Tuning a nanobody against Glaciimonas arsenate reductase

The target, arsenate reductase from Glaciimonas: MITIYHHSRCTVSREALTLLDQLCARENLLLEILDYHQLLLTAPILSDLQKKLGLPMREMIRYHDPKYIRLKLSKADDAGLFQAIVKHPRLLQRPIVIYQNRAIIAYPAELIEPWFYQSRTQ

The starting nanobody: QVQLVESGGGLVQAGGSLRLSCAASRSTISLYEIGWYRQAPGKQRELVADIDPNGTTDYADSVKGRFTIARDNAKNTAYLQMNSLKPEDTAVYYCNAILDGDPPKQLWGQGTQVTVSS

Modelled complex:
Amino acid sequence: MITIYHHSRCTVSREALTLLDQLCARENLLLEILDYHQLLLTAPILSDLQKKLGLPMREMIRYHDPKYIRLKLSKADDAGLFQAIVKHPRLLQRPIVIYQNRAIIAYPAELIEPWFYQSRTQ
Amino acid sequence: QVQLVESGGGLVQAGGSLRLSCAASRSTISLYEIGWYRQAPGKQRELVADIDPNGTTDYADSVKGRFTIARDNAKNTAYLQMNSLKPEDTAVYYCNAILDGDPPKQLWGQGTQVTVSS
């Protein structure tokens, strides 16, 4: 099963969803679509997501978002960014694609296929 | 034409209270993050408080414990309750609304004056 954190008002997220529909049909996989706006992003969920991504919080945050500037997150450490994302899930970069114990920020969406098939060689 | 309209500003003595309202027209705000900003003469505009669609709030340190932001999606309105007002709270207060997306959609009000006399 492949899971996507999808945002319908984001072009890249819509492109990622289209690519995943084709990929899942081709590979006989189920696709789970999580609504980014209704996502309850708890600290355990964000921590697990960070492990799957293998990224520091600063590489998972939308630094162009107005909330990033308003909360002065350029000055925050990794723990501060973690707390900010848990409190304000909109700060989490999207779309995110999850397969088994791996994840990718699919920005741009074209990153999905190389990332998916690279994992299959292992 | 008007997106957000602030009201409830005015002159108040130190220690007093005011309640600001931000009413939206021609736009539903239920999915918007709503913020109150203020700008004193010669100073940069600063965030006072905000509230997301889920009701999560943030406050500037200078107003914590004195100000409360709330939203009433049924009335398409957000509120800033300002208690224990101080002269340094004197500013023009602006309502802001952001709809998350790429790019985000942003709405600003015209501002309402709050003046706190000592």
């Amino acid at each position: 099963m492949i899971t996507i954190y999808h945002h319908s008002r984001c072009t890249v997220s819509r492109e990622a969803l289209t690519l995943l529909d084709q990929l899942c049909a081709r590979e006989n996989l189920l696709l789970e679509i999580l609504d980014y706006h209704q996502l309850l992003l708890t600290a355990p969920i964000l921590s697990d997501l960070q492990k799957k991504l293998g990224l520091p919080m600063r590489e998972m945050i939308r630094y162009h978002d107005p909330k990033y500037i308003r909360l002065k997150l350029s000055k925050a450490d990794d723990a501060g960014l973690f707390q900010a994302i848990v409190k304000h899930p909109r700060l989490l970069q999207r779309p995110i694609v999850i397969y088994q114990n791996r994840a990718i920020i699919a920005y741009p969406a074209e990153l999905i296929e190389p990332w998916f098939y690279q994992s299959r060689t292992q | 034409q008007v997106q957000l309209v602030e009201s409830g500003g005015g002159l108040v003595q130190a220690g007093g209270s005011l309640r600001l309202s931000c009413a939206a027209s021609r736009s539903t705000i239920s999915l918007y993050e709503i913020g109150w900003y203020r700008q004193a003469p010669g100073k940069q505009r600063e965030l006072v408080a905000d509230i997301d669609p889920n009701g999560t709030t943030d406050y500037a340190d200078s107003v914590k414990g004195r100000f409360t932001i709330a939203r009433d999606n049924a009335k398409n309105t957000a509120y800033l309750q300002m208690n224990s007002l101080k002269p340094e709270d004197t500013a023009v207060y602006y309502c802001n609304a952001i709809l998350d997306g790429d790019p985000p959609k942003q709405l600003w009000g015209q501002g309402t004056q709050v003046t706190v006399s000592s």

The site combines target helix residues H37, P66, K67, R70, L71, K87 and R90 with loop residues H7, R9, C10, R62, D65, H88 and R94. Numbering is sequential along each chain rather than by an antibody scheme. All structures and binding effects here are computed and would need checking by experiment. Every change is in the nanobody, and each mutant is compared with the parent sequence, the best design so far.

1. Q: In CDR3, N96 grazes target R70 and L99 rests against target R9. What does N96→V/L99→K do? A: Predicted affinity falls sharply, and the complex cannot be modelled reliably. Lysine may be repelled by R9, though the two changes cannot be separated.

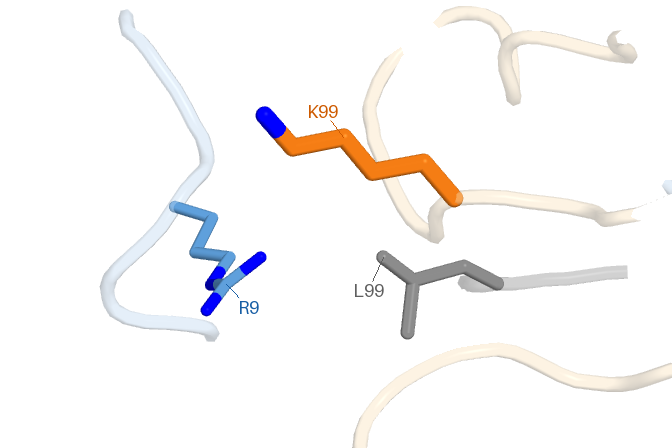
L99→K beside target R9, with the old side chain gray, the new one orange and target residues blue. In every panel, a dashed line is a polar contact in that particular model; the discussion ignores those that don't recur across predictions.

2. Q: T28 in CDR1 has no lasting target contact, while G101 in CDR3 hydrogen-bonds to target R94 through its backbone. How does T28→I/G101→F fare? A: Predicted binding is much weaker, with no trustworthy placement. Position 101 is the likelier cause, since an aromatic ring could disturb the loop where it meets the target.

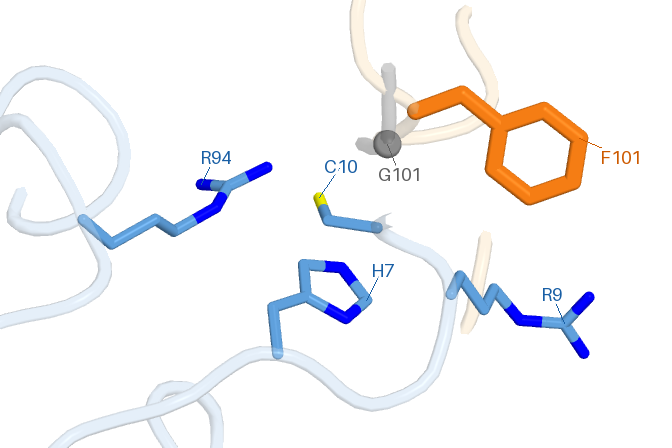
G101→F with target H7, R9, C10 and R94.

3. Q: D50 in CDR2 forms salt bridges with target K67 and R70, and L99 leans on target R9. What follows from D50→S/L99→T? A: The pair is expected to hurt, and the binding geometry becomes uncertain. Serine cannot replace the charge, and threonine offers less nonpolar surface than leucine; either could matter.

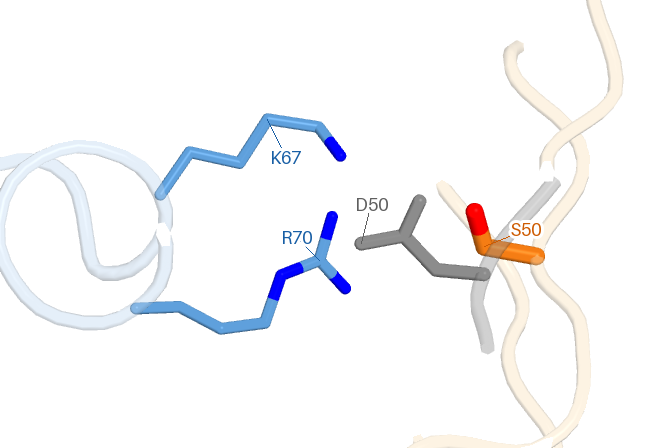
D50→S with target K67 and R70.

4. Q: E33 in CDR1 pairs with the charges of target K67, R70 and R90, which lie near CDR3's I98. That isoleucine only brushes target P66, R70 and R90. What about E33→K/I98→V? A: Predicted affinity falls steeply, leaving no dependable model. A lysine facing three positive side chains probably matters more than the trimmed isoleucine.

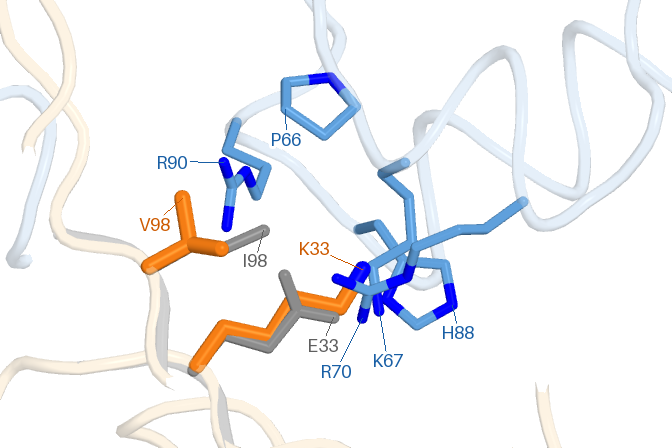
E33→K/I98→V laid onto the parent's pose, with target P66, K67, R70, H88 and R90.

5. Q: L99 touches target R9. D100 hydrogen-bonds to target H7 and R9, forms salt bridges with R62 and R94, and lies against R90, near the like-charged D65. How does L99→E/D100→E compare? A: It is predicted to be very harmful, and no convincing complex emerges. Negative charge alone seems insufficient: the network may need aspartate's shorter reach, or leucine's packing may be missed.

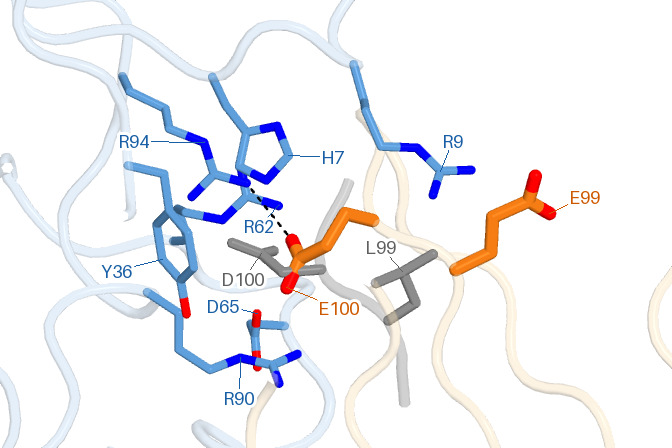
L99→E/D100→E with target H7, R9, R62, D65, R90 and R94.

6. Q: E33 bridges to target K67, R70 and R90, while D52 in CDR2 just reaches target K87. What does E33→D/D52→N do? A: Predicted affinity rises, and this becomes the parent sequence. D33 gives up R70 but keeps the other two salt bridges and nestles against R90. N52 hydrogen-bonds to target K67 and H88, I98 settles against R70, and the G101 backbone bonds to target R62. A shorter acid beside an amide that both donates and accepts hydrogen bonds may fit more closely.

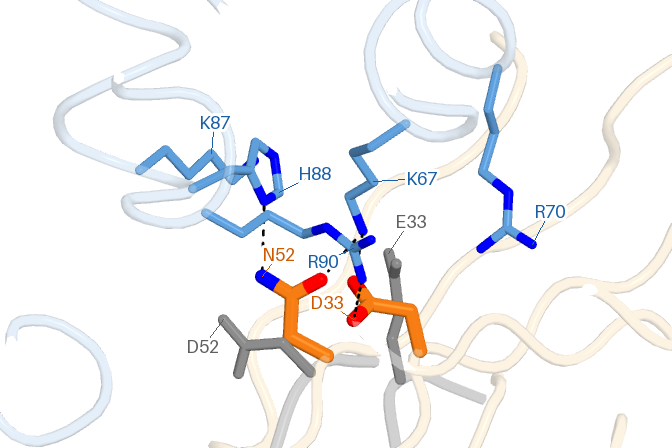
E33→D/D52→N with target K67, R70, K87, H88 and R90.

7. Q: D33 pairs with target K67 and R90, and P104 in CDR3 sits against target P66. What comes of D33→E/P104→G? A: Predicted binding is far weaker, and the placement is unreliable. The starting design accommodated E33, so suspicion falls on glycine, which removes a contact surface and probably loosens the loop.

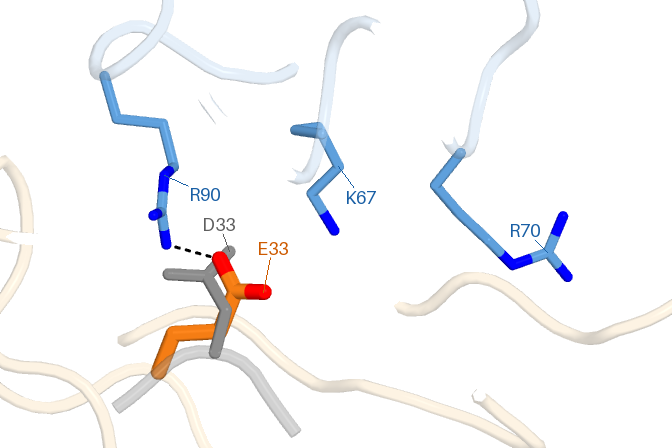
D33→E with target K67, R70 and R90.

8. Q: D100 engages target H7, R9, R62, R90 and R94, and P104 meets target P66. How does D100→W/P104→E fare? A: It is expected to hurt badly, and no credible arrangement is found. Tryptophan cannot make the salt bridges, and glutamate lacks proline's nonpolar ring, so both are plausible causes.

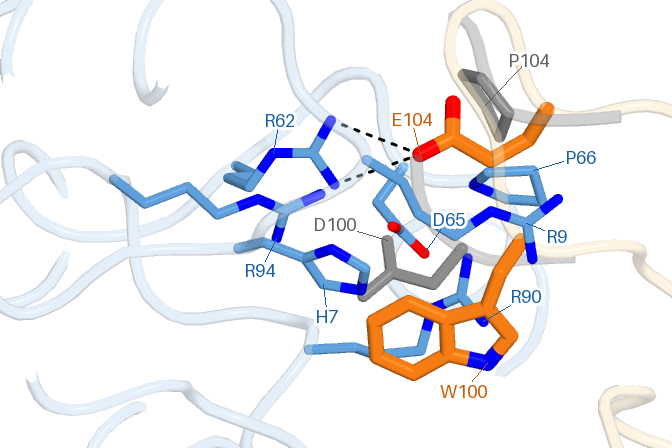
D100→W/P104→E with target H7, R9, R62, D65, P66, R90 and R94.

9. Q: P104 lies against target P66. What does P104→V do by itself? A: Predicted affinity falls a long way. Valine still touches P66, while N52 loses its hydrogen bond to target K67. Proline may therefore matter for the backbone shape it imposes.

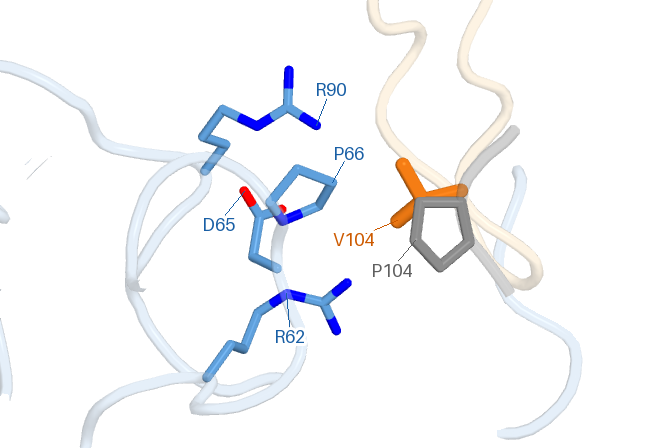
P104→V with target R62, D65, P66 and R90.

10. Q: D102 in CDR3 shares a backbone hydrogen bond with target R9 and rests on target C10. What is the effect of D102→W? A: The change is predicted to be harmful. W102 holds no lasting target contact, suggesting that the bulky ring pulls this part of the loop away.

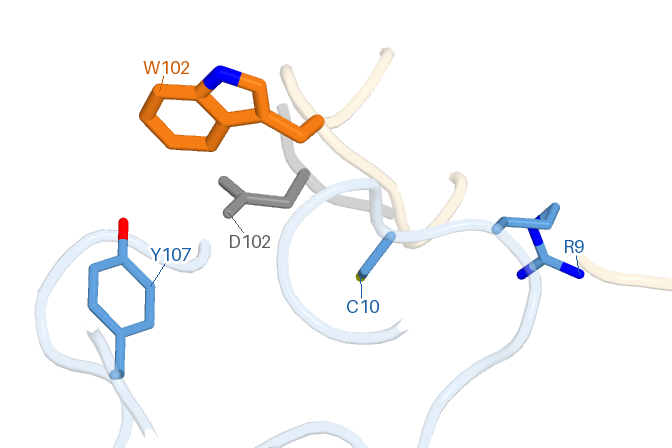
D102→W with target R9, C10 and Y107.

11. Q: D58 in CDR2 forms a salt bridge with target K87 and a hydrogen bond with H88, while the G101 backbone bonds to target R62. What about D58→E/G101→R? A: Predicted binding is stronger, and both changes carry forward. E58 keeps its polar contacts and adds packing against target L71, K87 and H88. R101 lies along target R9. D100 gains a backbone bond to target H7 but loses its salt bridge to R90. The longer side chains probably add useful surface, though neither can take sole credit.

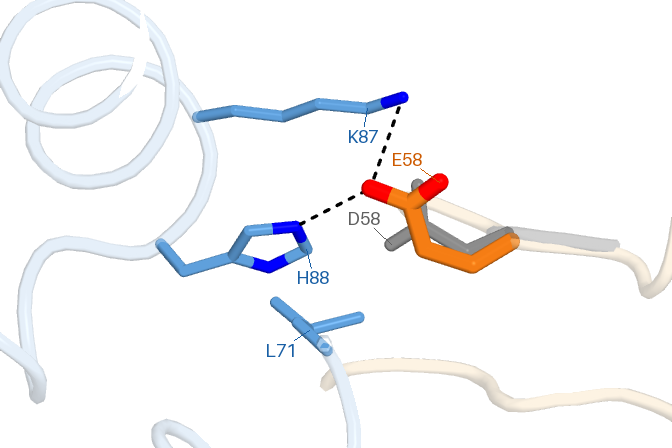
D58→E with target L71, K87 and H88.

12. Q: P104 still contacts target P66. How does P104→F compare? A: Predicted affinity falls heavily, although phenylalanine also reaches P66. The contacts do not explain the loss; as with valine, proline's backbone constraint may be missed.

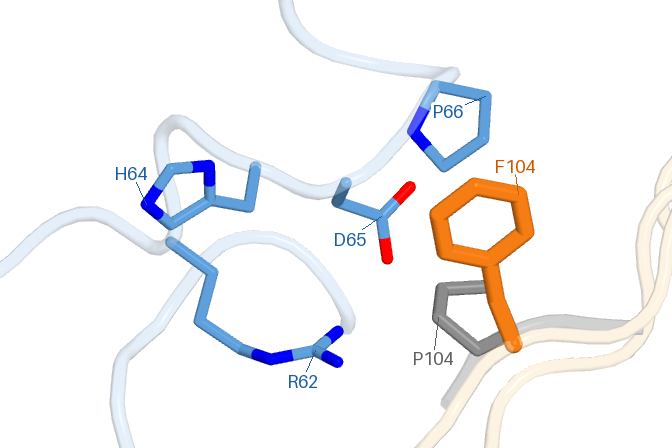
P104→F with target R62, H64, D65 and P66.

13. Q: T56 in CDR2 leans on target K87. What does T56→I do? A: It is expected to help, and joins the parent sequence. I56 covers both K87 and target H88. N52 now presses against H88 but loses its bond to target K67, which I98 now touches. Isoleucine probably suits the lysine's carbon chain and the histidine ring better than a hydroxyl does.

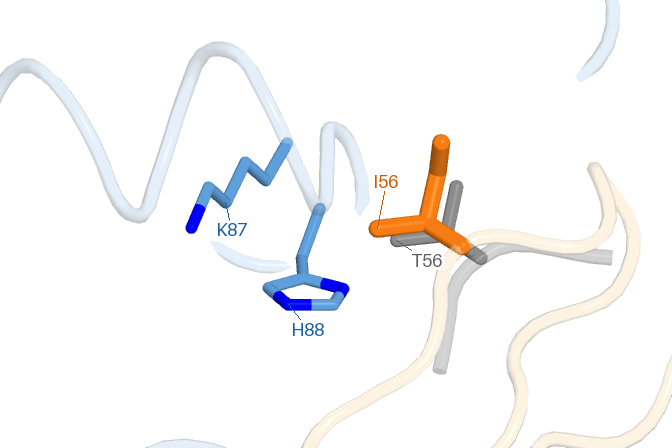
T56→I with target K87 and H88.

14. Q: T28 has no persistent contact, while N52 hydrogen-bonds to the target's K87 backbone and to H88, which it also rests against. What follows from T28→V/N52→D? A: Predicted binding is weaker. V28 stays clear of the target, and D52 only skims H88. I56 loses its packing with H88 and D33 with target K67, while T57 and E58 gain contacts with K87. The likely cause is that aspartate's side chain cannot donate a hydrogen bond to a backbone carbonyl.

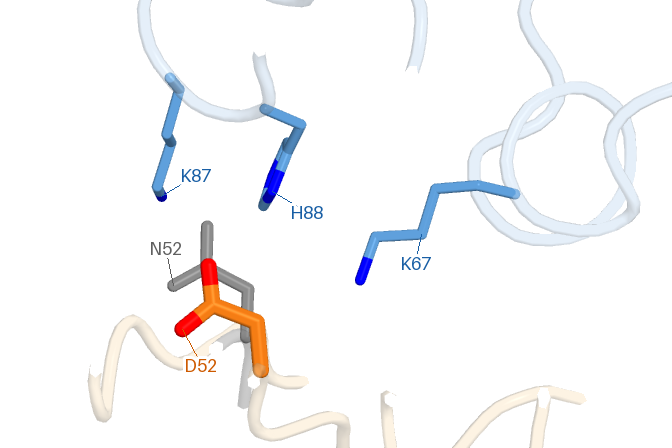
N52→D with target K67, K87 and H88.

15. Q: I56 covers target K87 and H88, and I98 fits among target P66, K67, R70 and R90. How does I56→Y/I98→K fare? A: It is predicted to be very harmful, with no reliable docking. Lysine would sit among three positive residues, and tyrosine may be too large for its spot.

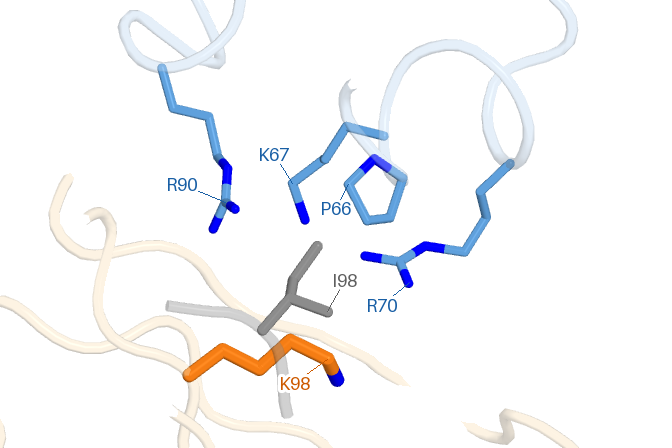
I98→K with target P66, K67, R70 and R90.

16. Q: G35 in CDR1 lightly touches target R70, and R101 lies along target R9. What comes of G35→L/R101→L? A: Predicted affinity falls sharply, and the geometry is unresolved. L35 may crowd R70. Position 101 accommodates glycine and arginine, so it may also prefer to avoid hydrophobic side chains.

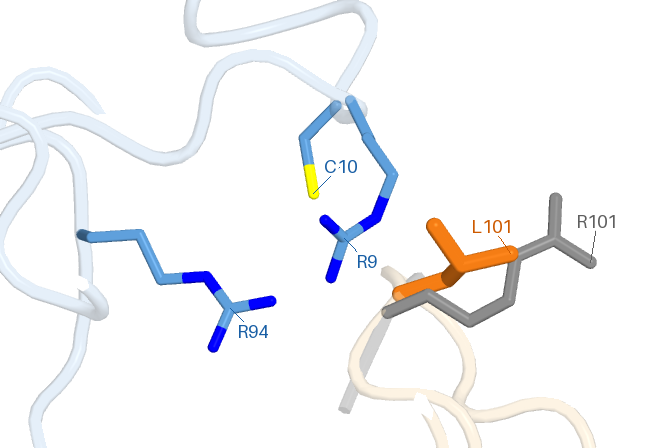
R101→L with target R9, C10 and R94.

17. Q: L99 touches target R9 and bonds through its backbone to R90. D102 contacts target R9 and C10 and forms salt bridges with R62 and R94. What does L99→Q/D102→E do? A: The pair is expected to hurt. Q99 retains only a faint contact with R90, and E102 keeps C10 and R62 but loses R9 and R94. I98 and D100 also lose contacts with R90, though nanobody Q106 reaches target P66. CDR3 seems to sit less snugly.

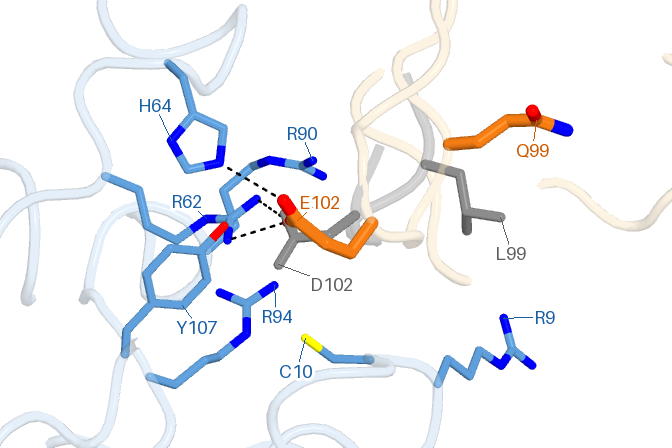
L99→Q/D102→E with target R9, C10, R62, H64, R90, R94 and Y107.

The best design overall is mutant 13, carrying E33→D/D52→N/T56→I/D58→E/G101→R. Its predicted binding is far stronger than the start's, and its interface is modelled with confidence.

Its sequence: QVQLVESGGGLVQAGGSLRLSCAASRSTISLYDIGWYRQAPGKQRELVADINPNGITEYADSVKGRFTIARDNAKNTAYLQMNSLKPEDTAVYYCNAILDRDPPKQLWGQGTQVTVSS

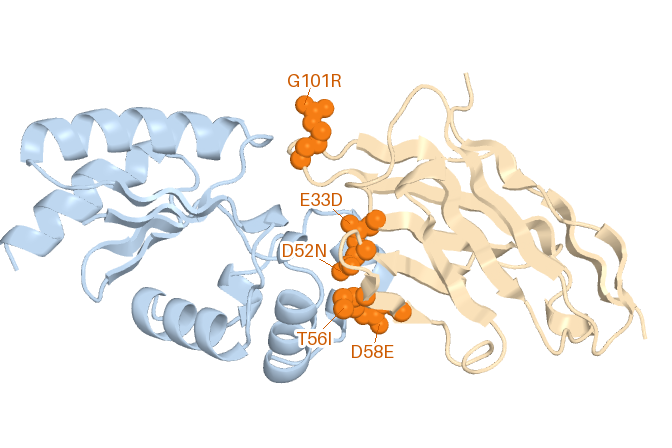
The final complex, with the target pale blue, the nanobody pale orange and side chains that differ from the start as orange spheres.

For this strongly positive site, the predictions favor well-placed short acids on the nanobody: D33 facing target K67 and R90, D50 facing K67 and R70, and D100 and D102 among H7, R9, C10, R62 and R94. Nanobody Y37, L47 and N96 further surround target R70. Around target K87 and H88, they favor an amide at 52, isoleucine at 56 and glutamate at 58. In CDR3, they favor nonpolar I98 and L99, with proline at 104 against target P66. R101 against target R9 shows that positive charge can be accommodated.

The predictions argue most directly against replacing P104 or putting tryptophan at 102. With less certainty, because these changes came in pairs, they also disfavor lysine at 33, 98 or 99, losing the acid at 50, aspartate at 52, longer acids at 100 or 102, and bulky hydrophobic residues at 35, 100 or 101.